A lone tryptophan, on a strand beside a group of helices, marks the binding site on the target, p53 and DNA damage-regulated protein 1 from Anthozoa.

Target sequence: MADRLASQTLQKFAELEELAQEIMEDKQQIVELDRQRNTNREALRMLKKEDKSGNNGASSSKPWVCFGNMFIKLPNGNVQAMLQQDQKNLDEEVSRLRKELKPKVSKLHELEGLPEVKGFDLTALTKDDLQSLEP

Starting binder, a nanobody: QVQLVESGGGLVQPGGSLRLSCAASGFTISNYIMNWYRQVPGQGLEWVTSINTGGGTNYADSVKGRFTVSRDNPKSTVSLQMNSLKPEDTGVYYCMAPLGGSIFVAHWGQGTQVTVSS

Structure prediction before any mutation:
């Protein structure tokens, strides 16, 4: 009897820890995607400035694009379109992750409220994690 | 505006040392992997070293053990300490930052000349 209850309690802690880990991983991914969005914005700003300068014969009129360990010069307008599409993809992924995080945090709060968990004085989320889910 | 300016190049004898500096402005270097490349006369660009956002470093085989890359994020600088220099290290050294998220646009400095000759 006691061994079965202890095993069931450990299983609930494992579920809580797994969900908490998922939430932290998703939050870290959002931070990384935000960094990528910022670097895309800086790249677009630079390319638009170069495009406004027109065709002056400078080597900066066709940006170098990194493909693995290769560099290829591509027309400025094509590179801007590529970065703009990447920005849209990043926006969609961030939006999806934030939308999916809300039910995960709600489920974690529900699990923290169960009798088998409350008796062990556990803290699964910080206030910062909850703030990231505010509507 | 994004800008990279290399300095510290010069003429040095074989076995000597130089310290290159790359000053960055218009962006926060702590968010970017920073790179050194070199252009040997009559040859293409050669990757020399990288330093990632966490300070992890990677080196081309030809410079391992002799060169050390470092970054000073508060000062917006990247440095390349070059020791035990050889004539084959002669070239123009460029600092490079890849801008973008998953598609990268290489932003280059203007370069600094390093000449290793007796």

Residues are numbered sequentially along each chain, not by an antibody scheme. None of these binders has been made or assayed; structures and outcomes alike are computed.

## Mutant 1: position 101

Is p.Gly101Thr predicted to bind better than the starting design, worse, or the same?

Result: Worse. In the binder's CDR3 loop, Gly101 makes a backbone hydrogen bond to target Asn40. The mutant cannot be placed reliably, perhaps because a branched side chain restricts the backbone.

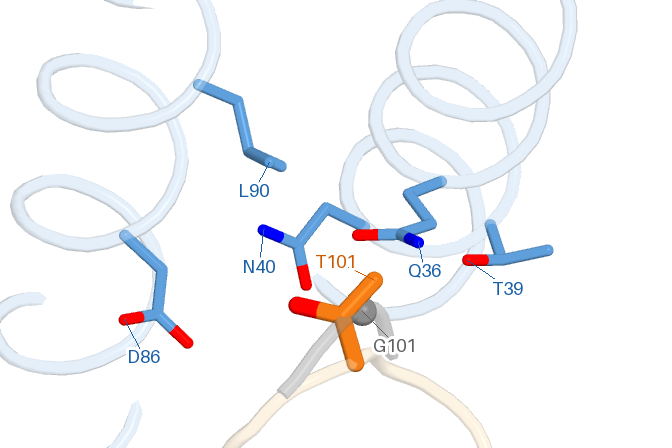
p.Gly101Thr (old residue gray, new orange) with target Thr39 and Asn40 (blue). Dashes in these pictures mark polar contacts in a single prediction; the description keeps to bonds found in a majority of the models.

## Mutant 2: position 104

What does p.Phe104Tyr do to the modelled strength of the complex?

Result: Nothing notable. Either CDR3 residue rests against target Cys66 and pairs with it backbone to backbone. The added hydroxyl finds no partner, although binder Val105 gains contact with target Met46. Phenylalanine stays.

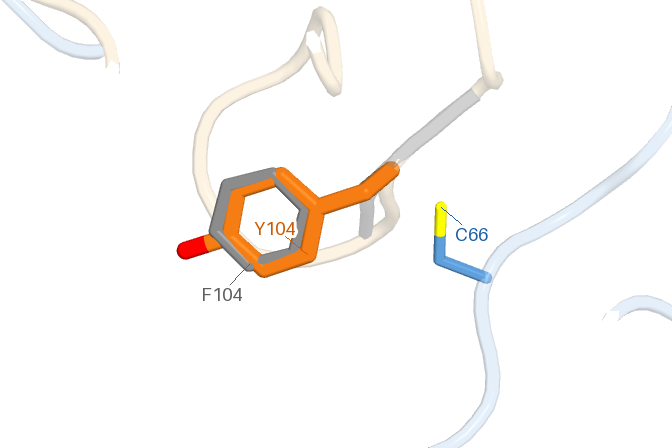
p.Phe104Tyr with target Cys66.

## Mutant 3: position 32

Would the binder be expected to bind better or worse after p.Tyr32Trp?

Result: Worse. In CDR1, Tyr32 lies against target Thr39 and hydrogen-bonds to target Glu42. Tryptophan is bulkier and lacks the hydroxyl, which may be why no dependable binding mode emerges.

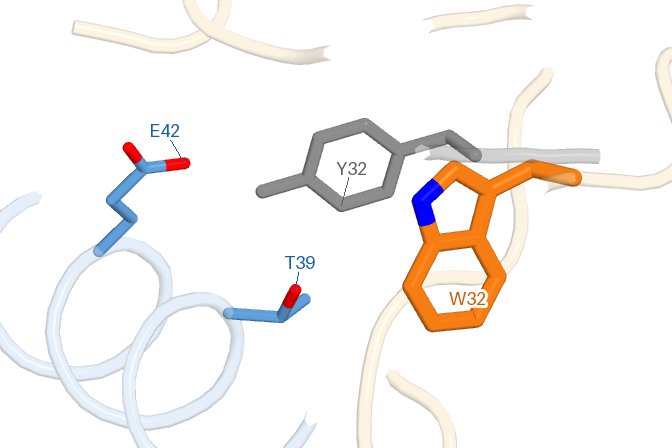
p.Tyr32Trp with target Thr39 and Glu42.

## Mutant 4: position 32

Before p.Tyr32Asn goes on an order sheet, is it predicted to hurt binding?

Result: No, it helps greatly. Asparagine gives up the bond to target Glu42 and hydrogen-bonds to target Thr39 instead. Binder Phe27 and Thr28 now engage Glu42, and binder Val105 meets target Met46. The shorter side chain plausibly lets CDR1 settle closer. This substitution is kept.

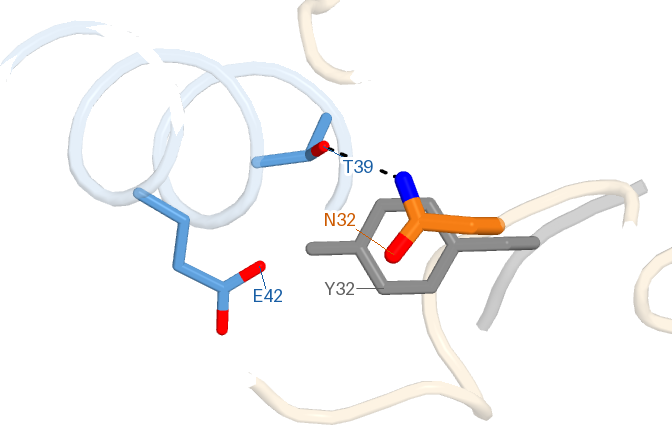
p.Tyr32Asn with target Thr39 and Glu42.

## Mutant 5: position 31

Could p.Asn31Ser cost the binder some of its predicted grip?

Result: Yes, a great deal. Asn31 in CDR1 leans on target Arg35 and makes a backbone hydrogen bond to it. Serine may be too short to preserve that packing, though the mutant's placement is uncertain.

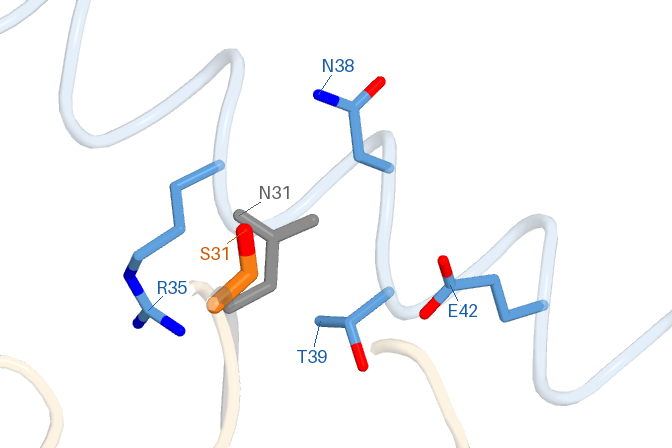
p.Asn31Ser, overlaid on the earlier pose, with target Arg35 and Asn38.

## Mutant 6: position 103

Which bin does the prediction put p.Ile103Trp in: stronger binder, weaker binder, or no change?

Result: Much weaker binder. Ile103 in CDR3 nestles against the hydrophobic target residues Met82 and Leu83. The mutant has no trustworthy pose; its indole ring is probably too large for this spot.

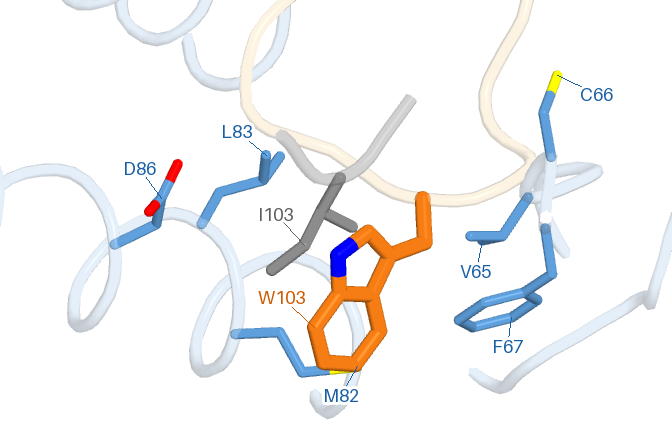
p.Ile103Trp, overlaid on the earlier pose, with target Met82 and Leu83.

## Mutant 7: position 102

Is p.Ser102Tyr predicted to bind better than the best design so far, worse, or the same?

Result: Far worse. Ser102 in CDR3 hydrogen-bonds to target Asp86. Tyrosine holds its hydroxyl beyond a rigid ring, perhaps out of position for that bond, and no convincing complex emerges.

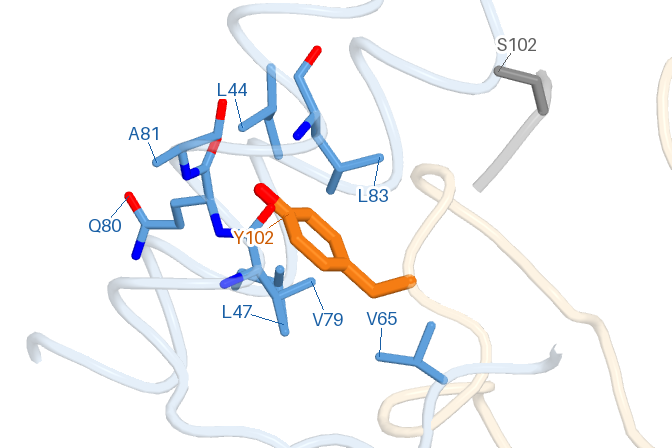
p.Ser102Tyr, overlaid on the earlier pose, with target Val79 and Leu83.

## Mutant 8: position 102

What does p.Ser102Phe do to the computed strength of the complex?

Result: Weakens it sharply. Phenylalanine's side chain cannot replace the hydrogen bond to target Asp86, and the binder's placement is again unclear. An aromatic ring seems ill suited to this acidic neighbour.

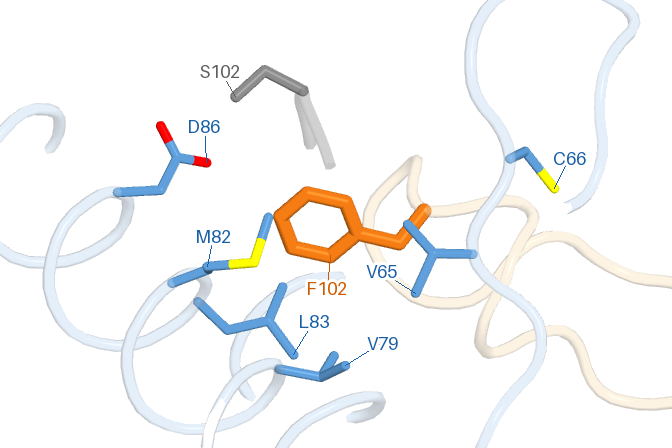
p.Ser102Phe, overlaid on the earlier pose, with target Leu83 and Asp86.

## Mutant 9: positions 98 and 102

Would predicted binding be better or worse after p.Pro98Ile and p.Ser102Arg together?

Result: Better. Binder Arg102 forms a salt bridge with target Asp86 and lies along target Gln36 and Leu90. Binder residue 98 only grazes target Cys66 and, as isoleucine, target Thr39 too. Binder Asn32 adds a hydrogen bond to target Glu42. Charge pairing is a plausible contributor, but neither substitution is tried alone. Both are kept.

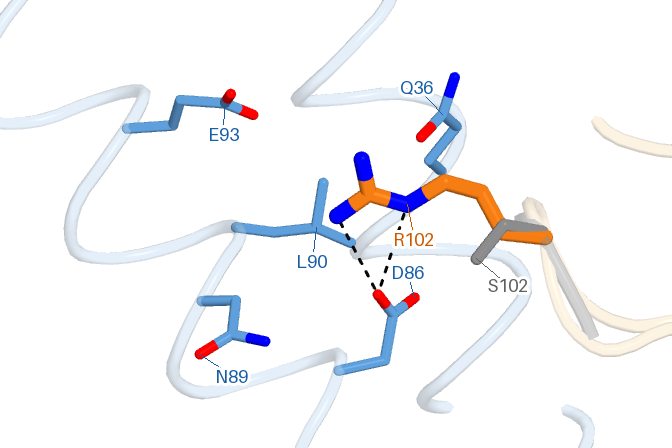
p.Ser102Arg with target Gln36, Asp86, Leu90 and Glu93.

## Mutant 10: position 99

Before ordering p.Leu99Val, should we expect it to hurt binding?

Result: Yes, badly. Leu99 in CDR3 covers target Ala43 and Met46. Valine is also hydrophobic but may be too short to reach them; the mutant finds no reliable position.

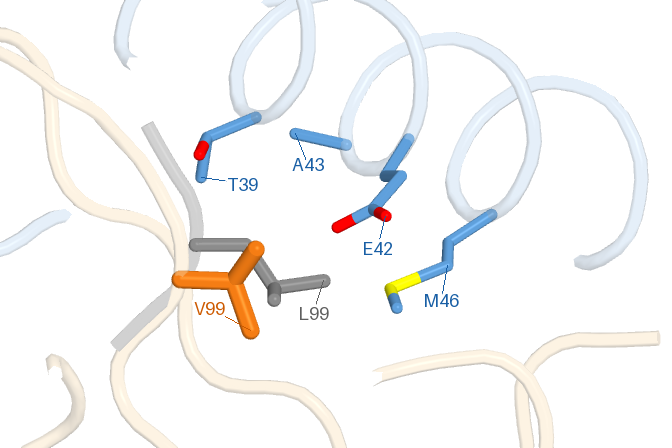
p.Leu99Val with target Ala43 and Met46.

## Mutant 11: position 104

Could p.Phe104His cost the binder some of its modelled grip?

Result: No, the grip tightens. Histidine retains the packing and backbone pairing with target Cys66. Binder Arg102 gains a hydrogen bond to target Gln36 and loses contact with target Leu90. These small changes do not clearly explain the gain. The substitution is kept.

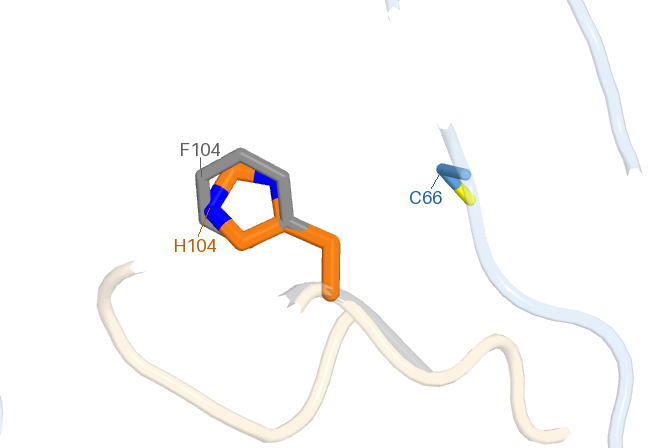
p.Phe104His with target Cys66.

## Mutant 12: positions 58 and 98

Where does the prediction sort p.Asn58Tyr with p.Ile98Val: stronger binder, weaker binder, or no change?

Result: No change. Position 58 in CDR2 makes no lasting target contact either way, and binder Val98 merely brushes target Thr39, as isoleucine does. Both seem peripheral, and neither substitution is kept.

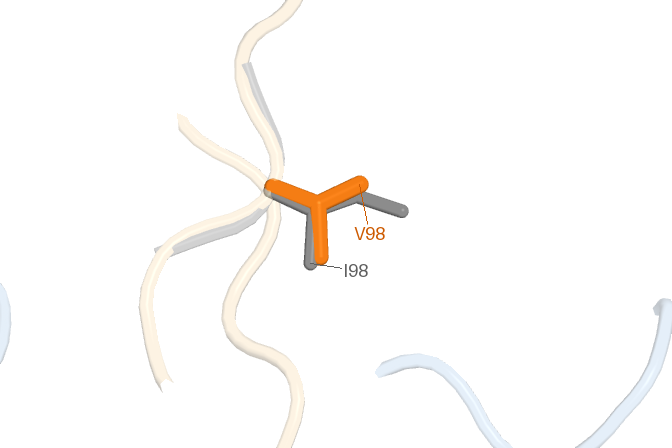
p.Ile98Val, with no target residue near enough to draw.

## Mutant 13: position 31

Against the best design so far, is predicted binding with p.Asn31Lys better, worse, or the same?

Result: Worse. Lysine keeps the packing and backbone bond with target Arg35 and adds target Asn38, while binder Arg102 regains target Leu90. The contacts do not explain the loss, though repulsion between lysine and Arg35 might.

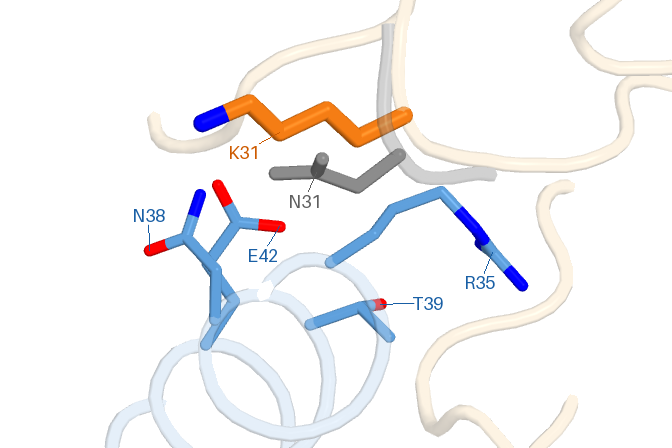
p.Asn31Lys with target Arg35 and Asn38.

## Mutant 14: position 99

With binder His104 now present, what does p.Leu99Val do to the complex's predicted strength?

Result: Weakens it greatly. Valine loses target Ala43 and Met46, and the binder shifts. Binder Phe27 leaves target Glu42, and binder Gly100 loses its backbone pairing with target Thr39. Leucine therefore appears to anchor its surroundings as well.

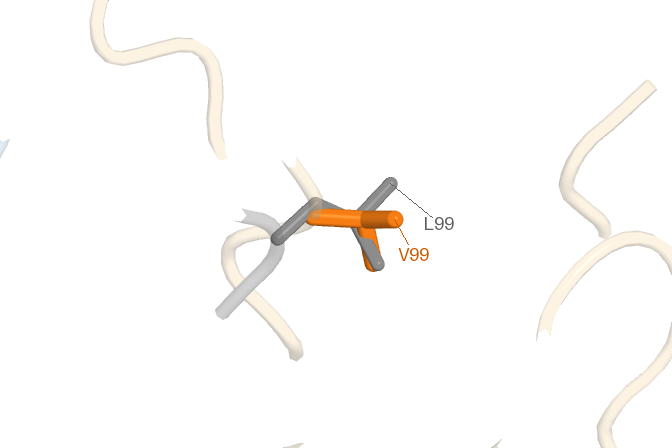
p.Leu99Val, with the old binder overlaid on the new pose and no target residue near enough to draw.

## Mutant 15: position 102

Should we expect better or worse binding after p.Arg102Glu?

Result: Far worse. In the best design so far, Arg102 forms salt bridges with target Asp86 and Glu93 and hydrogen-bonds to target Gln36. Glutamate manages only a backbone hydrogen bond to Asp86, and the acidic patch probably repels it. A new bond from binder Thr28 to target Glu42 does not compensate.

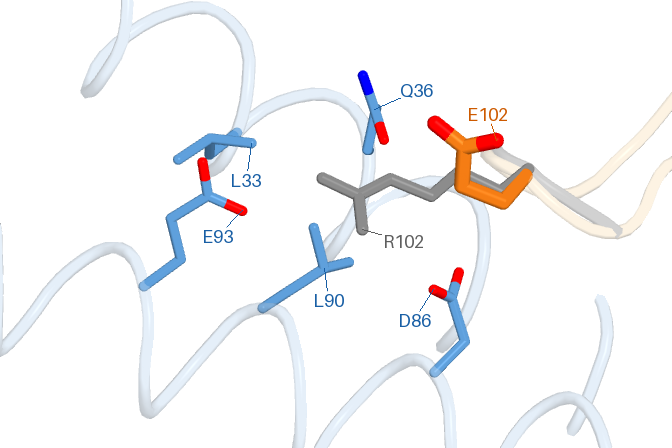
p.Arg102Glu with target Gln36, Asp86 and Glu93.

## Mutant 16: position 103

Before p.Ile103Thr is ordered, does the prediction say it hurts binding?

Result: Yes, severely. Threonine is branched like isoleucine but smaller and polar, probably a poor match for target Met82 and Leu83. The mutant's binding mode is unresolved.

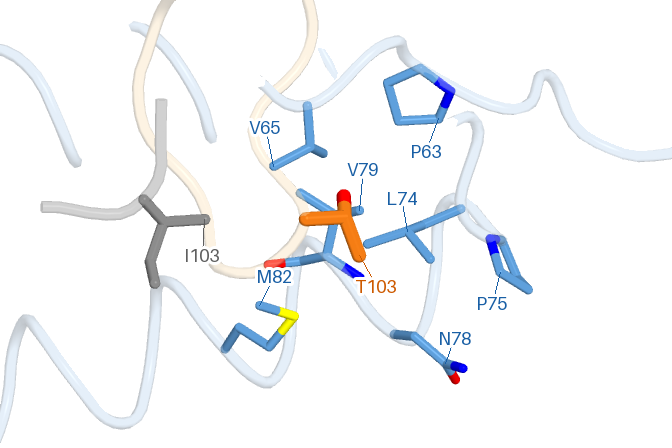
p.Ile103Thr, overlaid on the earlier pose, with target Val79 and Met82.

## Mutant 17: position 100

Could p.Gly100Ser loosen the binder's computed grip?

Result: Yes, greatly. Binder Gly100 hydrogen-bonds to target Thr39, including backbone to backbone. So close an approach may leave no room for a side chain, and the mutant cannot be positioned with confidence.

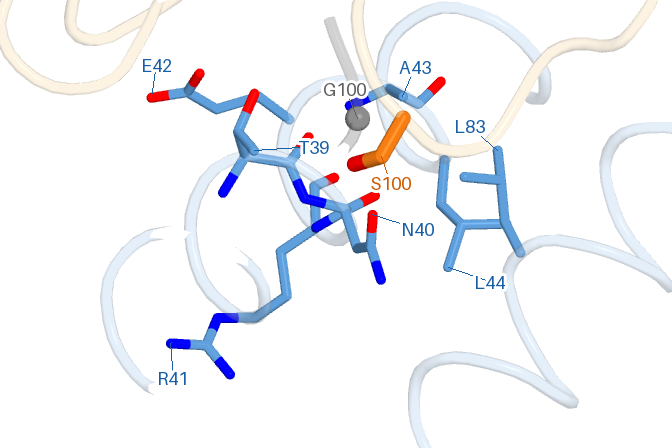
p.Gly100Ser, overlaid on the earlier pose, with target Thr39, Asn40 and Ala43.

## What this target wants

The best design overall is mutant 11, carrying p.Tyr32Asn, p.Pro98Ile, p.Ser102Arg and p.Phe104His. It is predicted to bind far better than the start, with moderate confidence in its interface.

Final sequence: QVQLVESGGGLVQPGGSLRLSCAASGFTISNNIMNWYRQVPGQGLEWVTSINTGGGTNYADSVKGRFTVSRDNPKSTVSLQMNSLKPEDTGVYYCMAILGGRIHVAHWGQGTQVTVSS

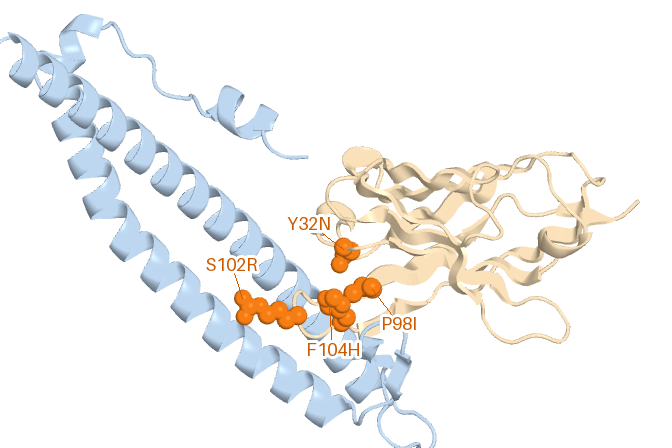
The final complex, with the target pale blue, the binder pale orange and the changed side chains as orange spheres.

The predictions favor an interface carried by CDR3. It needs aliphatic side chains of matching size: Leu99 against target Ala43 and Met46, and Ile103 against target Met82 and Leu83. Between them, glycines at 100 and 101 bring the backbone to target Thr39 and Asn40, while binder Arg102 offers positive charge to target Asp86 and Glu93.

Along the target strand, binder His104 and Ala106 pair their backbones with Cys66 and Trp64, and histidine is the preferred ring among those tried at 104. Binder Tyr37, Met96 and Trp108 cluster on target Phe71, though no mutant probes them. In CDR1, the predictions favor asparagine at both 31 and 32, facing target Arg35 and Thr39.

In the binder, they argue against serine or lysine at 31, large aromatics at 32, a shorter side chain at 99, replacing either glycine, aromatic or acidic residues at 102, and bulky or polar ones at 103.